Shaping a minibinder against a bacterial peptidase-domain protein

The target, a bacterial Peptidase S24/S26A/S26B/S26C domain-containing protein, or possibly one domain of it: MDPAVQVGEALKCQLAEEVLCLAGELRLRVTGTSMLPSVWPGDILHIRRQDAAESLPGDIVLVRRQGRLCAHRVVKKISKEGQPYWITRGDSLPDDDPPVSGQELLGRVTCILRGRSRPIWIDASQGPSWWARMVGPVLRHSEWPQSLLLRLHALRQRLAEES

The starting minibinder, 63 residues long: SPEEEARENLRALQRALARYGIELPEPYLDGRLRVRSSALPGGRRRFRLRLDDREREVIVPAD

Predicted complex (target, then binder):
């Protein structure tokens, strides 16, 4: 890991936490691919601070993990020595994330802002759409969706530059 | 004027946060959020944010 990149990520995490603490809400631009196809690079996540106890399986939550911000889906809640922990996973990733504590769970994604489209509201009770469930295994076990995403990201950047 | 300074501080905060992909929700741009800024050694900048009766501080490095 490049030390300069690591410092930048830690600062981003600190800033996000301060904004959430002060305002109870935060908007965060997505740069990664771990939540495909539900969340795409360039999307803006609207995040609301909430008690970790209110987090339910199916929610997309913002987590602080080893000095980095990560927006992944809650898989389940577990208990270790009488203390609650949450298991999350990126929609496009094969494995569950390591458990996080309530202190590391910063907030819940309430909606996704994608371009000029209407906000996409997140409802944990419904989970991913049926087509996302069918596509998820392919995305998890294939590199071509990630390659496609990179090409789409590059195209979006070129279009932004031309406008 | 003090109002112009407050607006300039808010814009500076927004620019600083944008470098990290962070945006403030629009309701906080309607005058409820008060921002003061000051320079620190090494090109860093301190922002003191006040919302209602809560106050927080963030320090942002030079570009």
């Amino acid at each position: 890991m490049d030390p300069a990149v690591q410092v930048g990520e830690a600062l981003k995490c600190q800033l996000a936490e301060e904004v959430l603490c002060l305002a109870g809400e935060l908007r965060l631009r997505v740069t990664g691919t771990s939540m495909l196809p539900s969340v795409w690079p360039g999307d803006i996540l609207h995040i609301r601070r909430q008690d970790a106890a209110e987090s339910l399986p199916g929610d997309i939550v913002l987590v602080r993990r080893q000095g980095r911000l990560c927006a992944h889906r809650v898989v389940k809640k577990i208990s270790k020595e009488g203390q609650p922990y949450w298991i999350t996973r990126g929609d496009s990733l094969p494995d569950d994330d390591p458990p996080v504590s309530g202190q590391e769970l910063l907030g819940r994604v309430t909606c996704i802002l994608r371009g000029r489209s209407r906000p996409i509201w997140i409802d944990a009770s419904q989970g991913p759409s049926w087509w996302a469930r069918m596509v998820g295994p392919v995305l998890r076990h294939s590199e071509w969706p990630q390659s496609l995403l990179l090409r789409l990201h590059a195209l979006r950047q070129r279009l932004a530059e031309e406008s | 004027s003090p109002e112009e300074e407050a607006r300039e501080n808010l814009r500076a905060l927004q620019r600083a946060l944008a470098r990290y992909g962070i945006e403030l929700p629009e309701p906080y741009l309607d005058g409820r959020l008060r921002v003061r800024s000051s320079a620190l050694p090494g090109g860093r900048r301190r922002f003191r944010l006040r919302l209602d009766d809560r106050e927080r501080e963030v320090i942002v490095p030079a570009d």

The site combines a target helix, carrying Leu11, Leu15, Glu18, Val19 and Leu22, with strand residues Glu25 to Arg29, Ile44 and His46. The binder rests a helix and two strands against that helix, while its loop residues Gly21 and Glu23 form backbone hydrogen bonds with target Arg29 and Arg27. All structures and binding changes here are computed predictions rather than measurements.

What is your verdict on Arg56Tyr: tighter, looser or the same? Far looser, by prediction. Binder Arg56, on the third strand, lies against target Cys21 and Leu22 and forms a salt bridge with Glu18. Tyrosine keeps the packing but has no charge to pair, and neighbouring binder residues Arg54 and Val58 lose some contact too. The missing bridge probably explains much of the drop, and arginine stays.

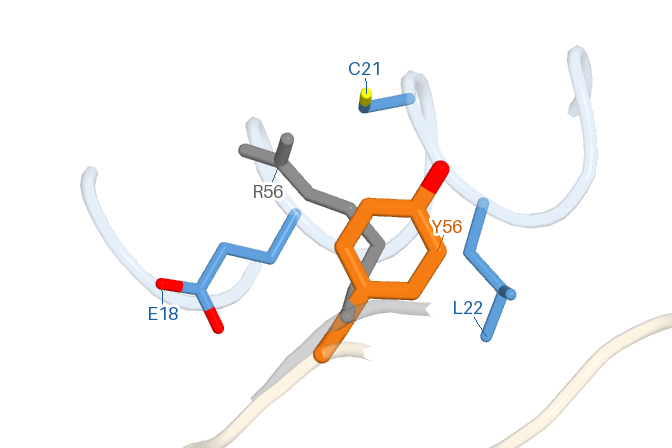
Arg56Tyr, with the old side chain in gray, the new one in orange, and target Glu18, Cys21 and Leu22 in blue. Dashes in these pictures mark polar contacts in a single prediction; the text follows the consensus of the predictions, so the two can differ.

Does Leu17Ile favour binding or disfavour it? It is predicted to disfavour it. From the binder's helix, leucine reaches target Leu15 and Val19, whereas isoleucine reaches only Leu15. Branching closer to the backbone seems to fit this patch less well, so leucine remains.

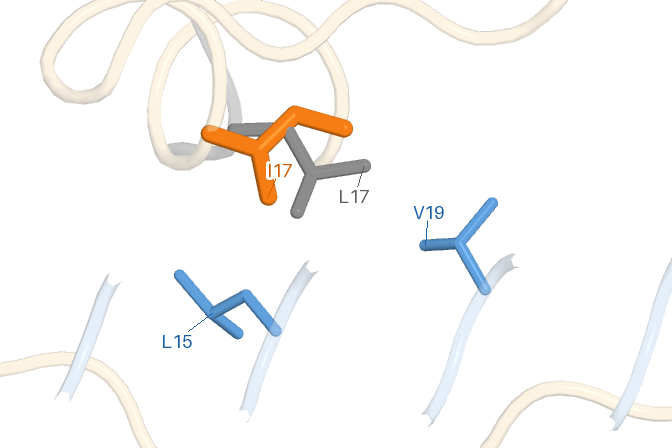
Leu17Ile beside target Leu15 and Val19.

Suppose you might order Ile22Val: does it bind better or worse than the running best? Worse; predicted binding drops. Binder Ile22 nestles among target Leu15, Ala16 and Leu26, and valine trades all of these for Leu28. The shorter side chain apparently cannot span helix and strand, and it is set aside.

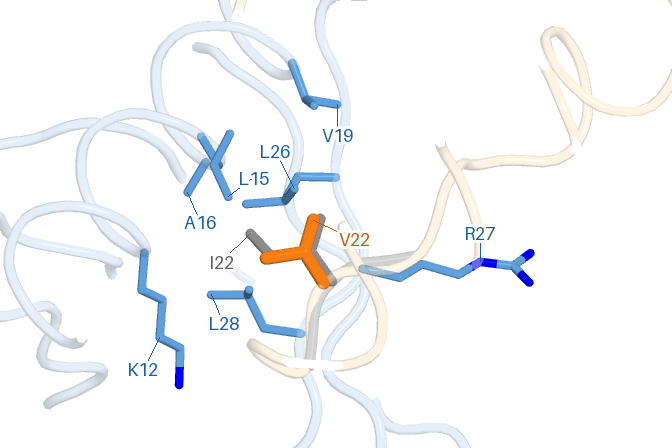
Ile22Val among target residues including Leu15, Ala16, Leu26 and Leu28.

Is binding preserved with Leu49Met? Preserved and improved, the prediction says, making this the running best. Both side chains meet target Leu22 from the binder's second strand. Flexible methionine may settle around it more comfortably, though the contacts alone do not explain the gain.

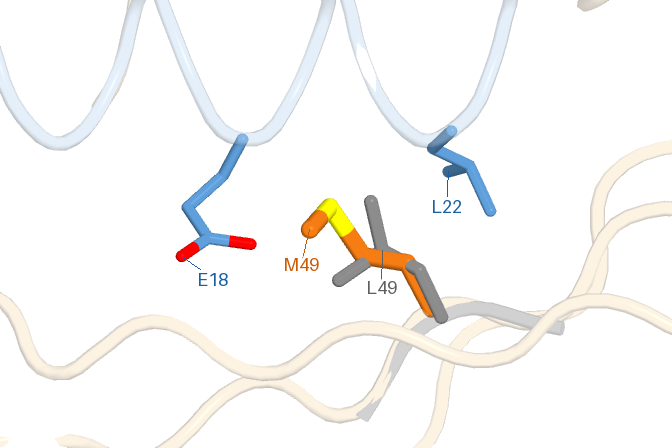
Leu49Met near target Glu18 and Leu22.

Tighter, looser or the same with Pro27Arg? About the same, as modelled. The binder's proline has no lasting contact, while arginine forms a salt bridge with target Glu25. Binder Tyr28 also gains a hydrogen bond to that glutamate and Ile22 meets target Leu26, but binder Leu24 leaves target Val19. Gains and losses may cancel, and the running best is unchanged.

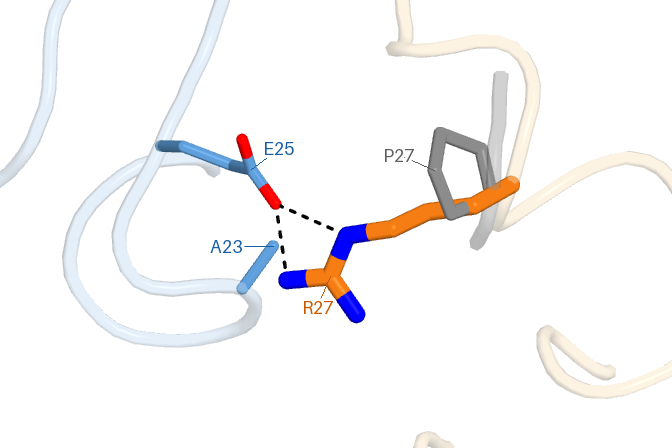
Pro27Arg with target Ala23 and Glu25.

Does Glu26Pro/Pro27Arg/Leu33Ile favour binding or disfavour it? It favours predicted binding, and all three mutations join Met49 in the running best. Binder Pro26 rests on target Arg27, and binder Ile33 on target Leu22, where their predecessors only grazed. The binder's new arginine pairs with target Glu25, the other shifts of the previous step recur, and binder Pro25 adds contact with target Leu26. Since Pro27Arg alone changes little, the added packing plausibly helps, but no single mutation can be credited.

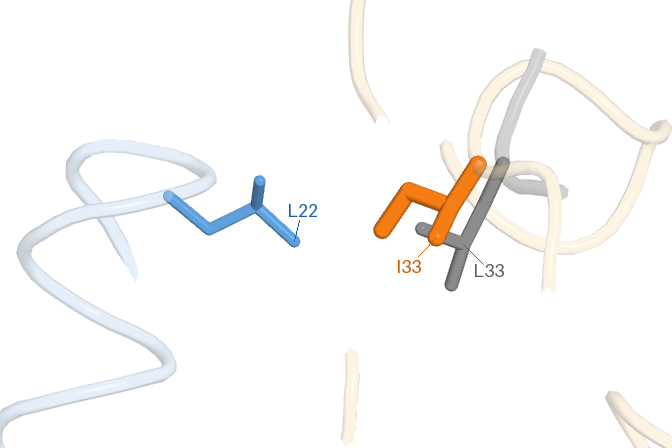
Leu33Ile beside target Leu22.

Would an order for Arg36Ala/Ser38Thr/Asp52Gly bring a better or worse binder? Neither; expected binding is about the same. None of these binder positions holds on to the target before or after, and the mutations are left behind.

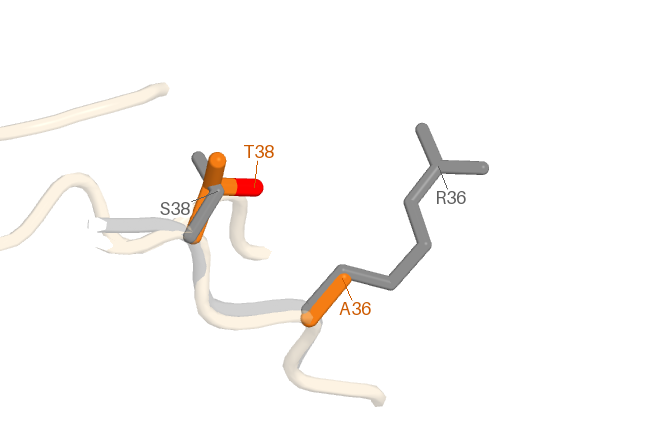
Arg36Ala and Ser38Thr, with no target residue close enough to draw.

Does binding survive Glu23Lys/Pro25Lys/Pro61Lys? No, it is predicted to fall sharply. Binder Lys23 keeps the backbone hydrogen bond to target Arg27 but brings positive charge near target Arg29. Binder Lys25 gains a salt bridge with target Glu25 and exchanges target Leu26 for Arg27, while binder Lys61 gives up proline's contact with target Leu11. Repulsion and lost nonpolar packing are both plausible causes, which this step cannot separate. None of the lysines is kept.

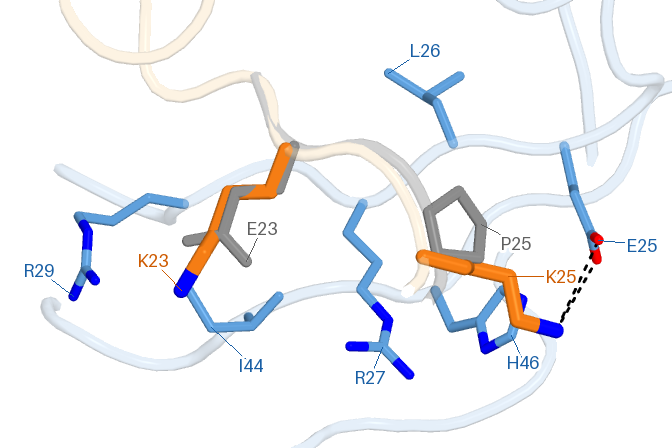
Glu23Lys and Pro25Lys with target Glu25, Leu26, Arg27, Arg29, Ile44 and His46.

How do you call Val58Trp: tighter, looser or the same? Much looser, in the prediction. Tryptophan touches target Leu15 and Glu18 just as valine does, yet binder Ile33 loses target Leu22 and binder Leu51 loses target Ala23. The bulky ring may wedge the surfaces apart, and valine stays.

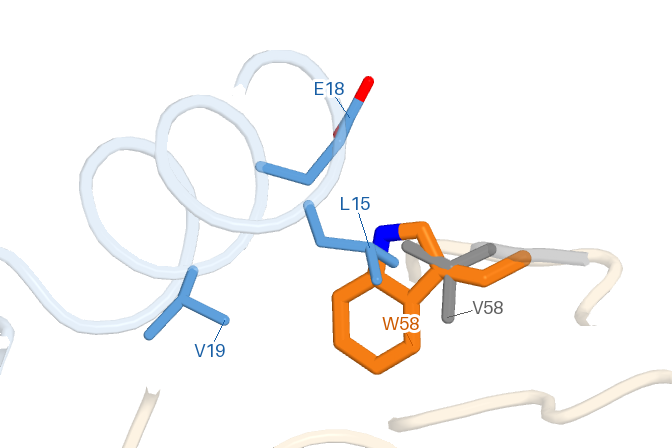
Val58Trp against target Leu15, Glu18 and Val19.

Does Arg45Val help binding or hinder it? Neither, the computation suggests. Neither side chain engages the target steadily. Elsewhere, binder Glu23 picks up a salt bridge with target Arg29 and binder Ile22 slips off target Leu26. The running best stands.

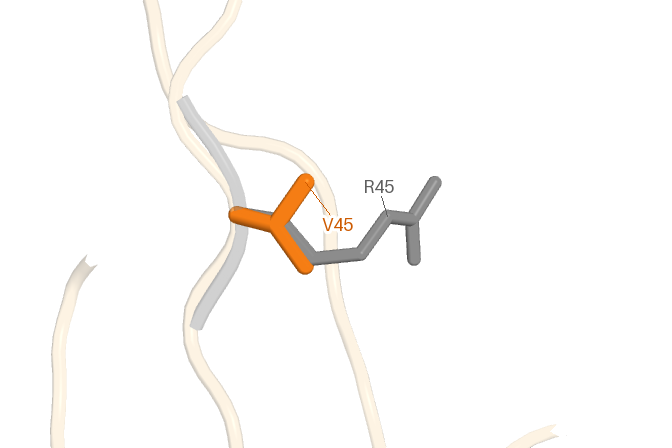
Arg45Val, with no target residue within drawing range.

If you ordered Asp52Gly alone, should you expect better or worse binding? About the same, by prediction. This binder loop position has no stable partner either way, and aspartate is retained. The bridge from binder Glu23 to target Arg29 appears again without evident benefit.

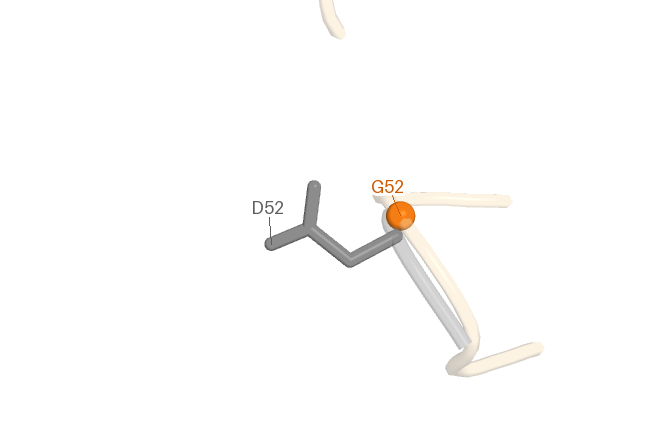
Asp52Gly, with no target residue near enough to show.

Is binding preserved with Tyr28Phe? Yes, essentially, as modelled. Removing the hydroxyl costs hydrogen bonds to target Glu25 and the Ala23 backbone, but the ring still lies against both residues, and binder Glu23 again pairs with target Arg29. The hydroxyl therefore looks dispensable, although the running best keeps tyrosine.

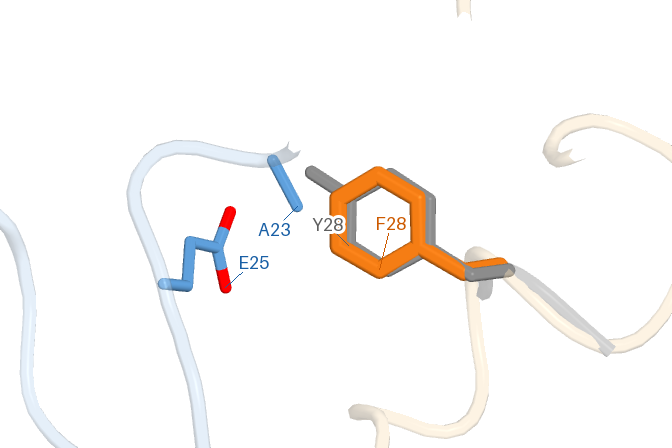
Tyr28Phe beside target Ala23 and Glu25.

Your verdict on Glu8Ala/Ser37Ala/Asp52Gly: tighter, looser or the same? Much the same predicted binding. All three binder positions lack a regular target contact, and the only change is that recurring bridge to target Arg29. Nothing is carried forward.

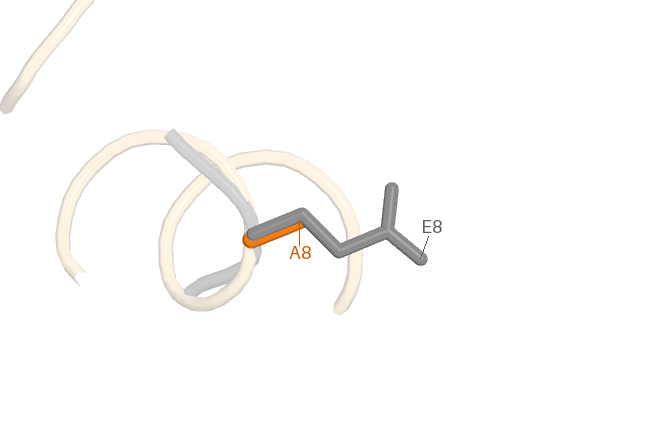
Glu8Ala, with no target residue close enough to appear.

Does Tyr28Phe/Ser38Thr/Glu55Val favour binding or disfavour it? Neither, it seems from the prediction. Binder Phe28 loses tyrosine's hydrogen bonds and sits on target Val19 and Ala23, binder Thr38 remains unengaged, and binder Val55 gives up a faint brush with target Leu22. Nearby packing reshuffles, with target His46, for example, passing from binder Pro25 to Pro26. The loop may have several comparable fits, and the running best holds.

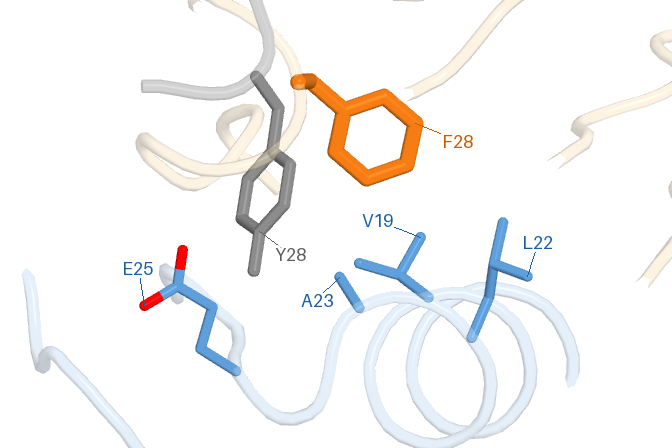
Tyr28Phe with target Val19, Leu22, Ala23 and Glu25.

Weighing an order for Tyr28Phe/Leu29Gln/Arg44Leu, would you expect better or worse binding? Neither; computed binding is about level. The ring keeps its packing on target Ala23 and Glu25 without the hydrogen bonds, and the other two positions have no settled contact. Binder Val60 reaches target Leu11 and binder Glu23 pairs with target Arg29, to no clear advantage, so the set is not adopted.

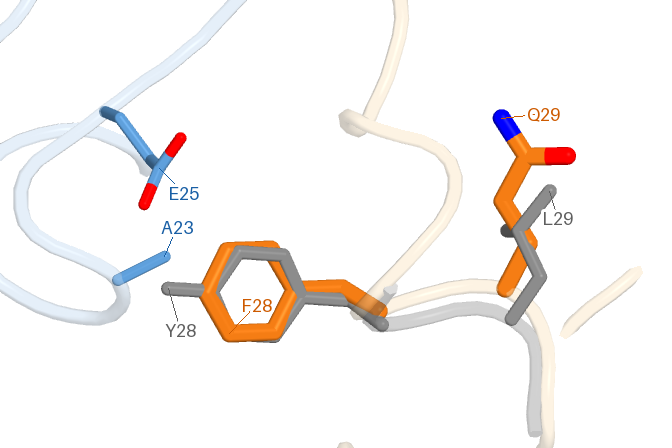
Tyr28Phe and Leu29Gln, shown with target Ala23 and Glu25.

Does binding hold with Leu29Gln alone? Yes, it is predicted to be essentially preserved. Neither leucine nor glutamine makes a persistent target contact here, which probably explains the indifference. Leucine stays.

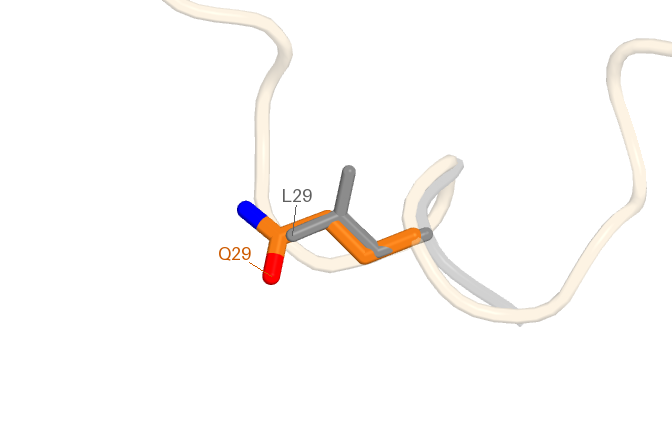
Leu29Gln, with no target residue near enough to draw.

The best design overall is Glu26Pro/Pro27Arg/Leu33Ile/Leu49Met, with a confidently modelled interface and far better predicted binding than the start: SPEEEARENLRALQRALARYGIELPPRYLDGRIRVRSSALPGGRRRFRMRLDDREREVIVPAD

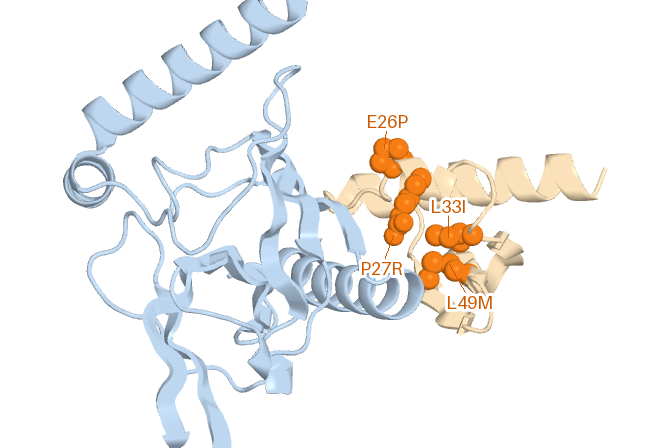
The final complex, with the target in pale blue, the binder in pale orange, and side chains that differ from the start as orange spheres.

So what does this target want from a binder? Along its helix, the predictions favour closely fitted nonpolar side chains: binder Leu17 and Ile22 around target Leu15, a compact Val58, and Met49 joined by Ile33 and Leu51 around target Leu22. Binder Tyr20 and Pro61 cover target Leu11, while binder Arg56 supplies a positive partner for target Glu18. Along the target's strand, the favoured design has backbone hydrogen bonds from binder Gly21 and Glu23, prolines at 25 and 26, arginine at 27, and an aromatic ring at 28 whose hydroxyl is optional.

The predictions argue against replacing the binder's charged Arg56 with tyrosine, moving the branch at 17, shortening 22, enlarging 58 to tryptophan, or putting lysines at 23, 25 and 61 together. The mutations tried away from the interface make little difference, and an extra salt bridge does not by itself assure better predicted binding.